# Mutating a minibinder against NusB

The target was NusB from Alphaproteobacteria, a protein involved in transcription antitermination, and the binder was a 69-residue miniprotein. All structures and binding outcomes described here came from computational prediction, and none was measured experimentally.

Target sequence: MTRRKASGGSQARRQRSAARMHAVQATYQLDLNEDDAATVIAEFQAHRLGHDLDGEPLVSADRDFFQDLVAGSHDRRLELDRMIEGALSLDYDLDRLETLLRALLRVAGYELLARIDVPARVVIDEYVDLSHAFFSGAEPSLVNAVLDRLARRIRRDELAAGRGG

Starting binder: MTEELVYEEDEFLVFNAHPDGIKNLVLFHVKRKGSDDPPLYFAYLPPNQSAKTHRKDGRYAISQVRARE

A model of the two together, with the target as the first chain:
């Protein structure tokens, strides 16, 4: 039991982390190109998610998780943007954030809102880690603060039940 | 944003573009030789992975290549 859990869990976690990274990329591409979501999702599914071009496998992403993150965050982007803007300090305007940072927050917000099968702390940690891959300034601290505020609102029952100190 | 030519492929020029203040993100701009048409964008991460552009079904696609050999 313990041995099987360790190996299977590690690969599954890496596949979801890859899916999150690609979902942020796809959302960024949607914003830059004004393409429709179905077209961008199909491109990533065919060519980006660890599919090889010549039969050599790459690090594989969780394909269903990727599709849910991109499609869901795009479909609900107005709702997500309002929630993110409400979690930003008064000194920030969502529309003036860097495009990749806004895309990251939107995807992360979607995962908090719609993927209750993923613990909120895992969501926050994953996107903060991802933000460190892209940014050297204050952006990871901003991501952590925004997502923590969103989680306190969206995942109130989960956080109260899991936190005794 | 800065652009640098990476290679040529048939009638197309492929550029990397690097958004200011973002690390580990490279955008590809694909332009047709001798054309003033707007470039096509493609994005991928991380920098320790490489990518190939290719034509498939009338579009340019990016495939990530092995992160390590």
């Amino acid at each position: 039991m313990t041995r099987r859990k360790a190996s299977g869990g590690s690969q599954a976690r890496r596949q979801r982390s890859a899916a999150r990274m690609h979902a942020v990329q796809a959302t960024y591409q949607l914003d830059l190109n004004e393409d429709d979501a179905a077209t961008v999702i199909a491109e990533f599914q065919a060519h980006r998610l660890g599919h090889d071009l010549d039969g050599e496998p790459l690090v594989s992403a969780d394909r269903d998780f990727f599709q849910d993150l991109v499609a869901g965050s795009h479909d609900r982007r107005l709702e997500l943007d309002r929630m993110i803007e409400g979690a930003l300090s008064l000194d920030y305007d969502l529309d003036r954030l860097e495009t990749l940072l806004r895309a990251l927050l939107r995807v992360a917000g979607y995962e908090l809102l719609a993927r209750i099968d993923v613990p909120a702390r895992v969501v926050i940690d994953e996107y903060v880690d991802l933000s460190h891959a892209f940014f050297s300034g204050a952006e990871p601290s901003l991501v952590n603060a925004v997502l923590d505020r969103l989680a306190r609102r969206i995942r109130r029952d989960e956080l109260a039940a899991g936190r005794g100190g | 944003m800065t652009e640098e030519l990476v290679y040529e492929e048939d009638e197309f020029l492929v550029f990397n573009a690097h958004p200011d203040g973002i690390k580990n993100l490279v955008l590809f701009h694909v332009k047709r030789k001798g054309s003033d048409d707007p470039p096509l964008y493609f994005a991928y991460l991380p920098p320790n992975q490489s990518a190939k552009t290719h034509r498939k079904d009338g579009r340019y696609a990016i495939s990530q290549v092995r992160a390590r050999e």

The target site comprised helical stretches around Tyr28, Arg48 and Phe134, together with adjoining loops. Each design was compared with the parent sequence, meaning the best one up to that point. The starting binder could not be placed on the target with confidence.

## Alanine 43 to isoleucine

Mutating binder alanine 43 to isoleucine, in the fourth strand, gave a predicted loss. Neither version had a reliable pose, so no contact could explain it.

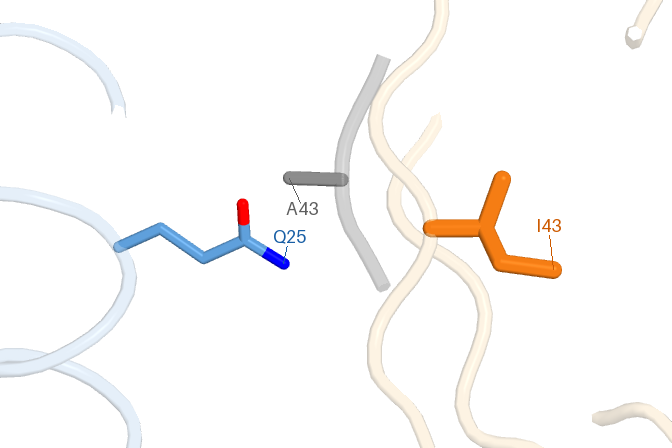
Alanine 43 to isoleucine near target Gln25, with the old binder overlaid on the new pose, the old side chain gray, the new one orange and target residues blue. Only one of the repeated predictions is pictured each time, with dashes for its possible hydrogen bonds; the text goes by what most predictions agree on, which may be fewer bonds.

## Lysine 23 to isoleucine

With lysine 23 changed to isoleucine, the design was predicted to bind worse. This removed a charge from a binder loop, but placement remained uncertain.

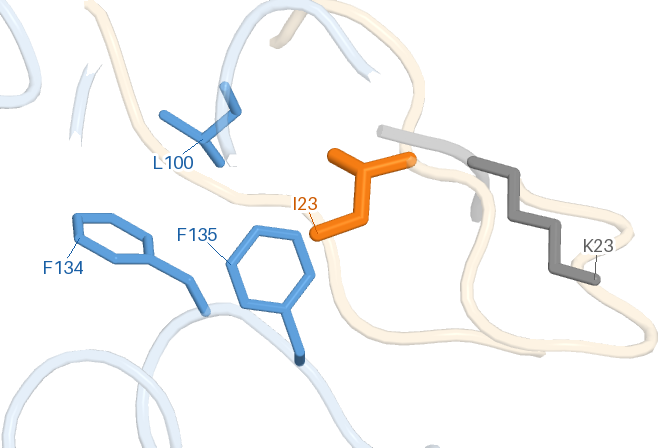
Lysine 23 to isoleucine near target Leu100, Phe134 and Phe135, with the old binder overlaid on the new pose.

## Lysine 23 to isoleucine and tyrosine 44 to proline

Combining lysine 23 to isoleucine with tyrosine 44 to proline, in the fourth strand, was also expected to give a weaker binder. No dependable pose emerged, and the proline's own effect was unresolved.

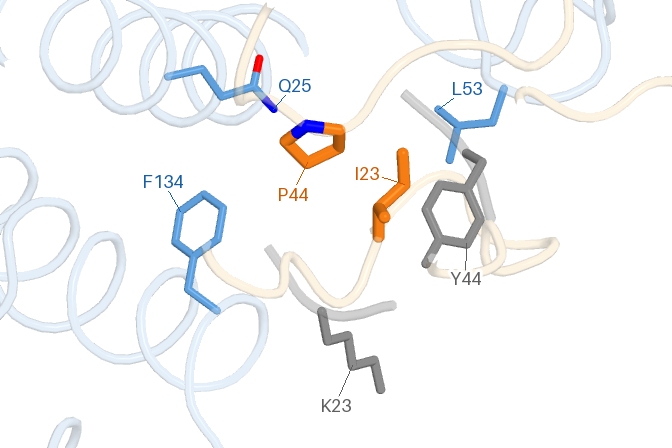
Lysine 23 to isoleucine and tyrosine 44 to proline with target Gln25, Leu53 and Phe134, the old binder overlaid on the new pose.

## Asparagine 24 to tyrosine

Asparagine 24 to tyrosine was a predicted loss. The larger, aromatic loop residue left the binding position unsettled.

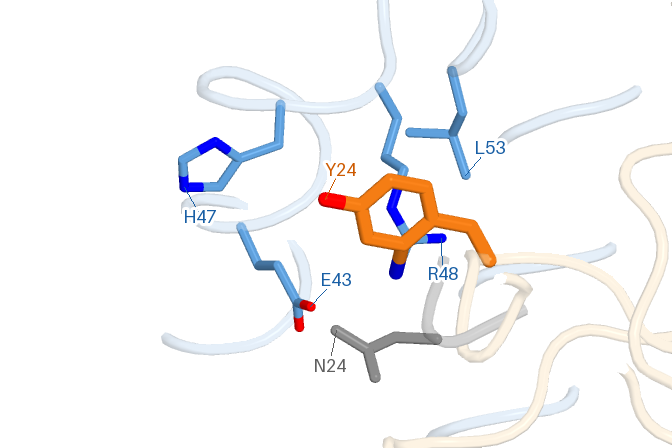
Asparagine 24 to tyrosine with target Glu43, His47, Arg48 and Leu53, the old binder overlaid on the new pose.

## Isoleucine 22 to alanine and isoleucine 62 to tyrosine

A design carrying isoleucine 22 to alanine in the loop and isoleucine 62 to tyrosine in the helix was predicted to bind worse. Without a trustworthy pose the cause was unclear, and the starting binder remained the parent sequence.

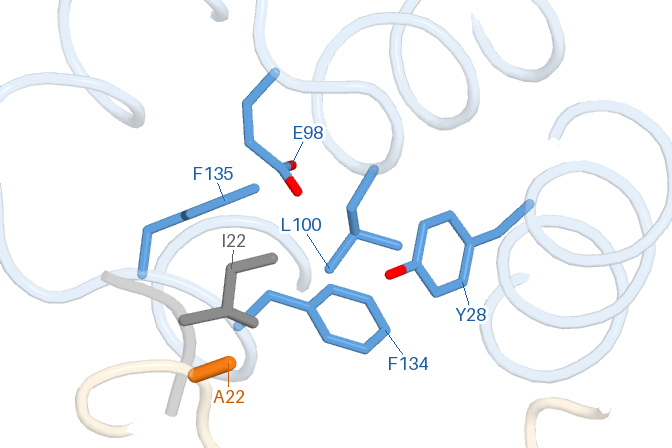
Isoleucine 22 to alanine with target Tyr28, Glu98, Leu100, Phe134 and Phe135.

## Aspartate 57 to phenylalanine

Aspartate 57 to phenylalanine, in the binder's helix, was expected to make a stronger binder. A confident pose now appeared, with the ring resting against target Arg48 and Leu53. An aromatic ring can pack against both leucine and the long arginine side chain, which probably helped anchor the helix. This design became the parent sequence.

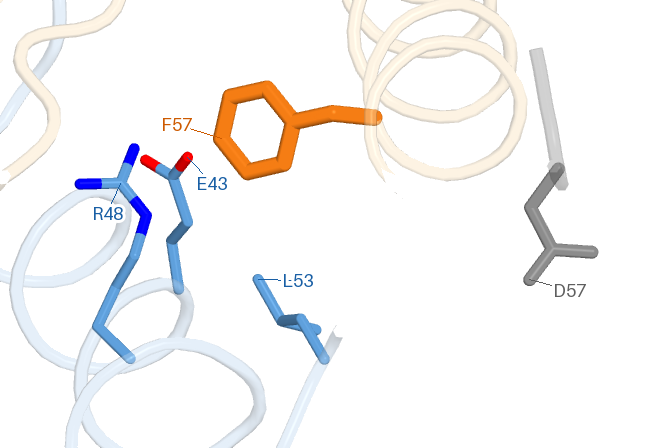
Aspartate 57 to phenylalanine near target Glu43, Arg48 and Leu53, with the old binder overlaid on the new pose.

## Arginine 68 to lysine

Arginine 68 to lysine, at the end of the helix, left predicted binding essentially unchanged. Both residues formed a salt bridge with target Asp35, suggesting that either positive side chain could serve, although some packing shifted elsewhere. Arginine was retained.

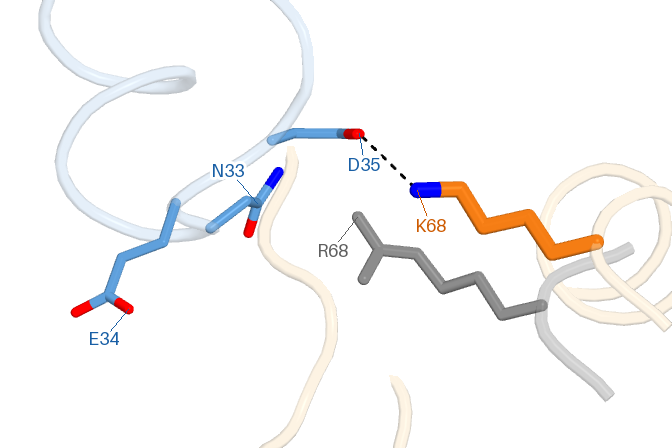
Arginine 68 to lysine beside target Asn33, Glu34 and Asp35.

## Leucine 27 to methionine

Changing leucine 27 to methionine in the third strand produced a predicted loss. Leucine had touched target Tyr28 and Leu32, whereas methionine reached only Tyr28, and binder Phe42 and Ala43 lost packing too. The branched leucine seemed to fit this hydrophobic patch better than a flexible chain.

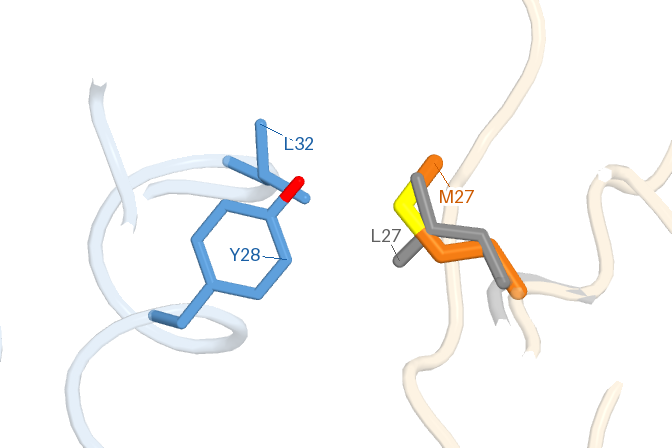
Leucine 27 to methionine beside target Tyr28 and Leu32.

## Phenylalanine 42 to asparagine

The design with phenylalanine 42 mutated to asparagine was expected to be a weaker binder. The ring had lain against target Gln29 and Glu43, while asparagine touched Leu32 and made a backbone hydrogen bond to Asn33. Contacts rearranged along the fourth strand, with binder Tyr44 gaining some and Leu40 and Tyr41 losing others. The new ones apparently did not compensate for the ring.

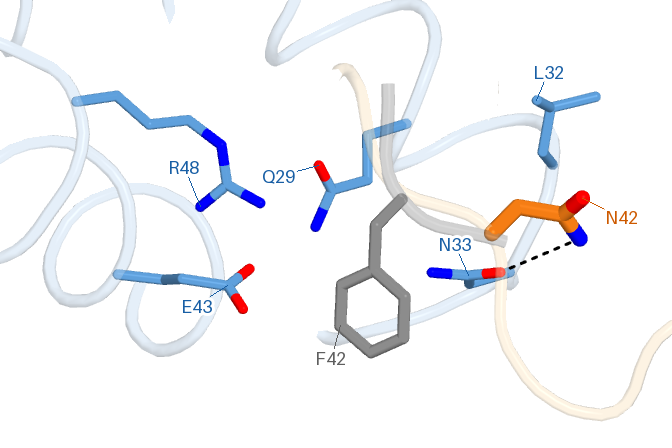
Phenylalanine 42 to asparagine with target Gln29, Leu32, Asn33, Glu43 and Arg48.

## Leucine 27 to glutamate and asparagine 48 to lysine

Together, leucine 27 to glutamate and asparagine 48 to lysine were predicted to worsen binding. The leucine had packed against target Tyr28 and Leu32, and the loop asparagine against Asp54, but the mutant had no reliable pose. A charge on the hydrophobic patch was a plausible cause, though neither mutation was tested alone.

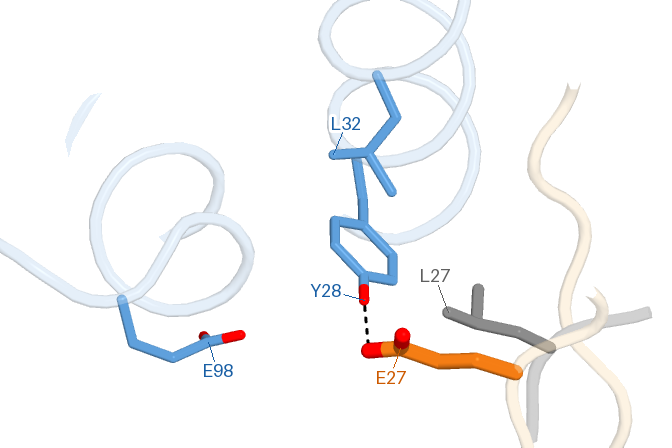
Leucine 27 to glutamate with target Tyr28, Leu32 and Glu98.

## Lysine 23 to tyrosine

Lysine 23 to tyrosine brought a large predicted loss. Lysine had hydrogen-bonded to the backbone of target His132, packed against Ala133 and Phe134, and paired its own backbone with that of Phe134. With tyrosine the pose became uncertain, perhaps because a rigid ring could not reach the His132 backbone as the flexible amine had.

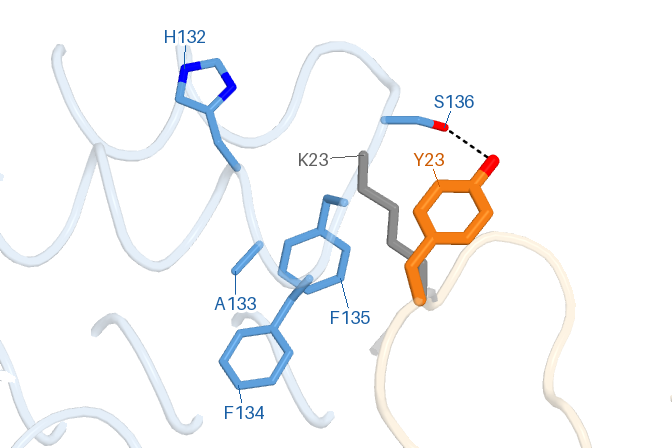
Lysine 23 to tyrosine beside target residues His132 to Ser136.

## Alanine 43 to isoleucine and glutamine 49 to arginine

The design pairing alanine 43 to isoleucine with glutamine 49 to arginine was predicted to bind better. Alanine had packed against target Tyr28 and made backbone hydrogen bonds to Gln25, Gln29 and Arg48, whereas isoleucine only grazed Gln29 and Arg48. In the following loop, glutamine had lacked any lasting contact, but arginine formed salt bridges with target Asp54 and Glu56, packed against Leu53 and Asp54, and hydrogen-bonded to the Leu53 backbone.

A positive charge suited this acidic loop, although the gain could not be assigned to either mutation. Both entered the parent sequence.

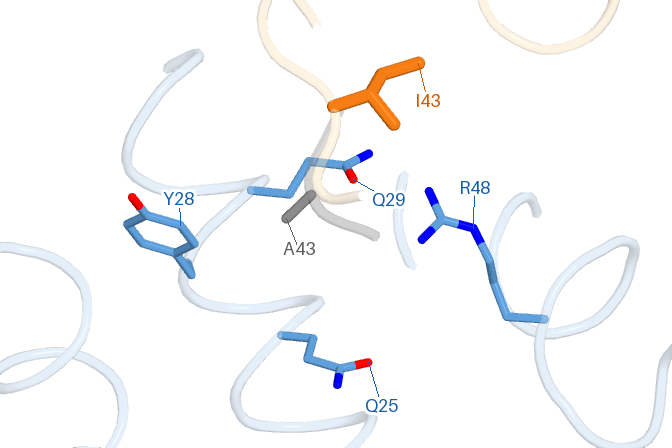
Alanine 43 to isoleucine with target Gln25, Tyr28, Gln29 and Arg48.

## Lysine 23 to isoleucine

In the new parent sequence, lysine 23 to isoleucine was expected to yield a weaker binder. Isoleucine kept the packing against target Ala133, Phe134 and Phe135 and the backbone pairing with Phe134, but lost the hydrogen bond to the His132 backbone. Since both replacements tried here fared worse, the lysine's amine probably mattered.

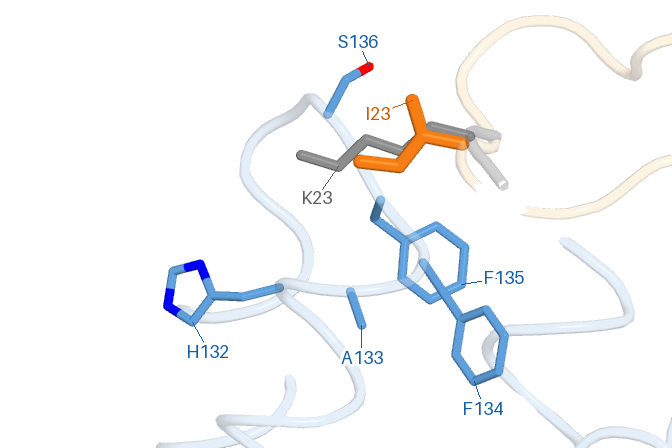
Lysine 23 to isoleucine beside target residues His132 to Ser136.

## Serine 50 to asparagine

With serine 50 changed to asparagine, the design was predicted to bind far worse. This loop serine had hydrogen-bonded to target Asp54 through both backbone and hydroxyl, while asparagine merely touched it. Binder Arg49 also lost its Glu56 salt bridge and its bond to the Leu53 backbone. The longer side chain may have pushed the loop out of position.

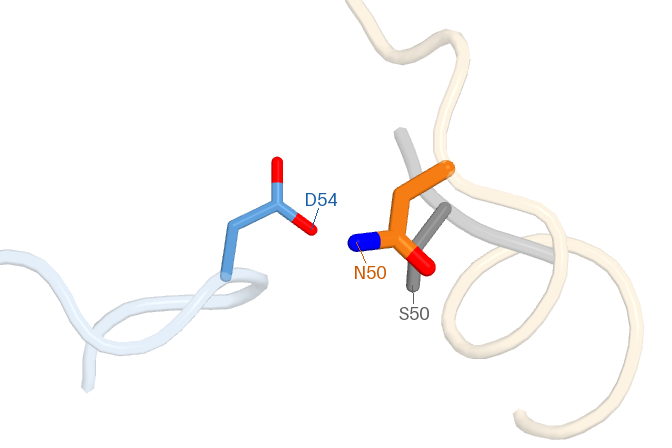
Serine 50 to asparagine beside target Asp54.

## Asparagine 24 to glutamine and isoleucine 43 to aspartate

Asparagine 24 to glutamine with isoleucine 43 to aspartate caused a large predicted loss. Asparagine had hydrogen-bonded to the backbone of target Ala133, and isoleucine had brushed Gln29 and Arg48. The mutant could not be placed reliably, so either the longer amide or the new charge might have been responsible.

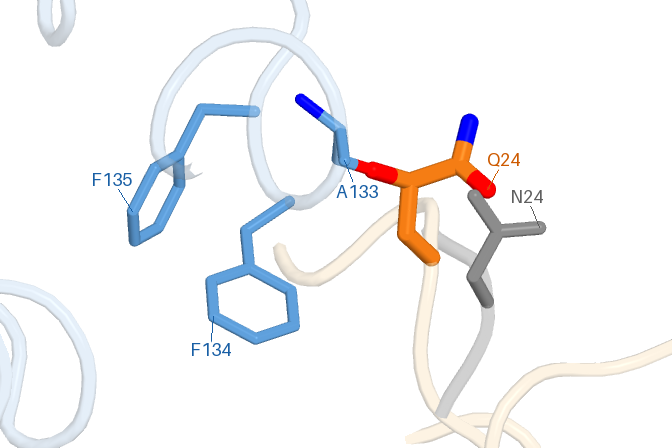
Asparagine 24 to glutamine near target Ala133, Phe134 and Phe135.

## Tyrosine 44 to proline

On its own, tyrosine 44 to proline was expected to make a much stronger binder. Tyrosine had packed against and hydrogen-bonded to target Gln25, with backbone bonds to Gln29 and Arg48. Proline kept the Arg48 bond and settled against Tyr28 and Gln29, while binder Leu25 gained packing with Gln25. The compact ring probably allowed a closer fit and stiffened the strand.

This design became the parent sequence. The same proline had been part of a predicted loss earlier, but alongside Ile23 and in a binder with no settled pose.

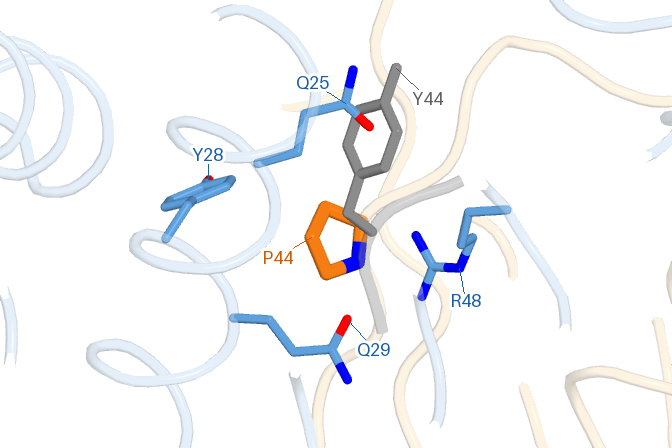
Tyrosine 44 to proline with target Gln25, Tyr28, Gln29 and Arg48.

## Isoleucine 22 to asparagine and asparagine 24 to tryptophan

The design with isoleucine 22 to asparagine and asparagine 24 to tryptophan was predicted to bind much worse. Isoleucine had packed against target Glu98, Leu100 and Phe135, whereas its polar replacement only skimmed Tyr28, Leu100 and Phe134. Tryptophan lay against target Met21, Gln25 and Phe134 but gave up the Ala133 backbone bond. Either loss may have outweighed the new packing.

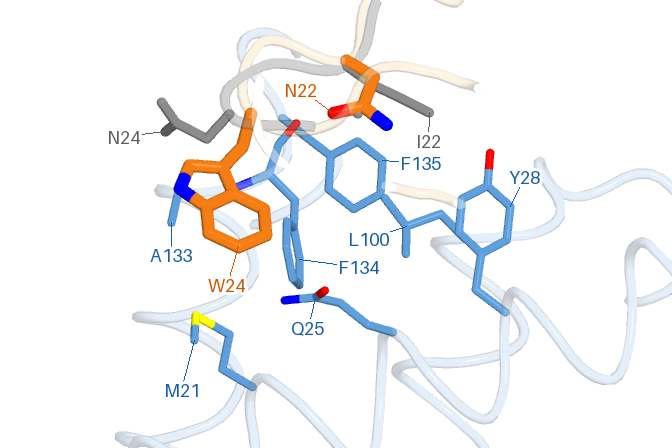
Isoleucine 22 to asparagine and asparagine 24 to tryptophan with target Met21, Gln25, Tyr28, Leu100, Ala133, Phe134 and Phe135.

## Lysine 56 to serine

Lysine 56 to serine, in the helix, made no appreciable difference to predicted binding. Serine lost the lysine's packing against target His47, suggesting that this contact contributed little. The parent sequence was kept.

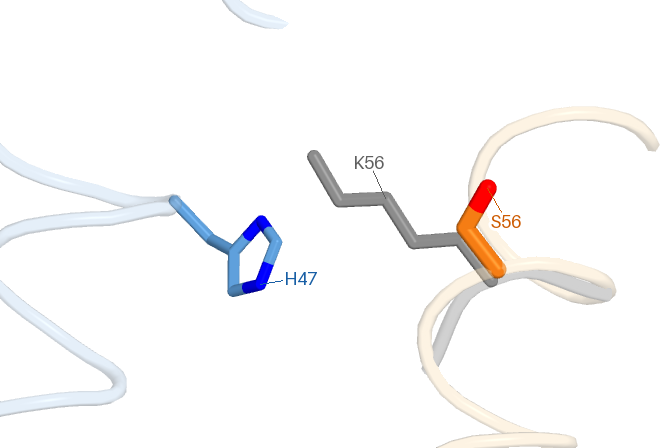
Lysine 56 to serine near target His47.

## The final design

The best design carried Ile43, Pro44, Arg49 and Phe57. It had a confident modelled interface and was predicted to bind far better than the starting binder.

Final binder: MTEELVYEEDEFLVFNAHPDGIKNLVLFHVKRKGSDDPPLYFIPLPPNRSAKTHRKFGRYAISQVRARE

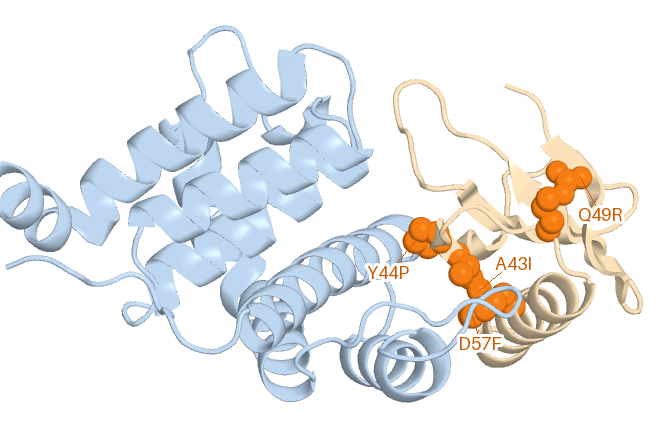
The final complex, with the target pale blue, the binder pale orange and side chains that differ from the start as orange spheres.

## What the predictions favored

The predictions favored hydrophobic side chains of the right shape along the target's helices: binder Phe57 against His47 and Arg48, Pro44 against Tyr28 and Gln29, Leu27 against Tyr28, and Phe42 beside Leu32. Binder Ile22 and Leu25 covered the area around target Leu100, though neither was mutated alone.

Polar residues were favored around this packing. Binder Lys23 and Asn24 bonded to the backbone of target His132 and Ala133, the small Ser50 engaged Asp54, and either arginine or lysine at binder position 68 paired with Asp35. Binder Arg49 arrived with Ile43 and finally retained only a backbone bond to Asp54, so its salt bridges were a less certain requirement. Position 56 tolerated shortening.

The predictions argued against isoleucine or tyrosine at binder position 23, methionine at 27, and asparagine at 42 or 50. Every design that altered Ile22 or Asn24 was also predicted to bind worse, though most carried a second mutation.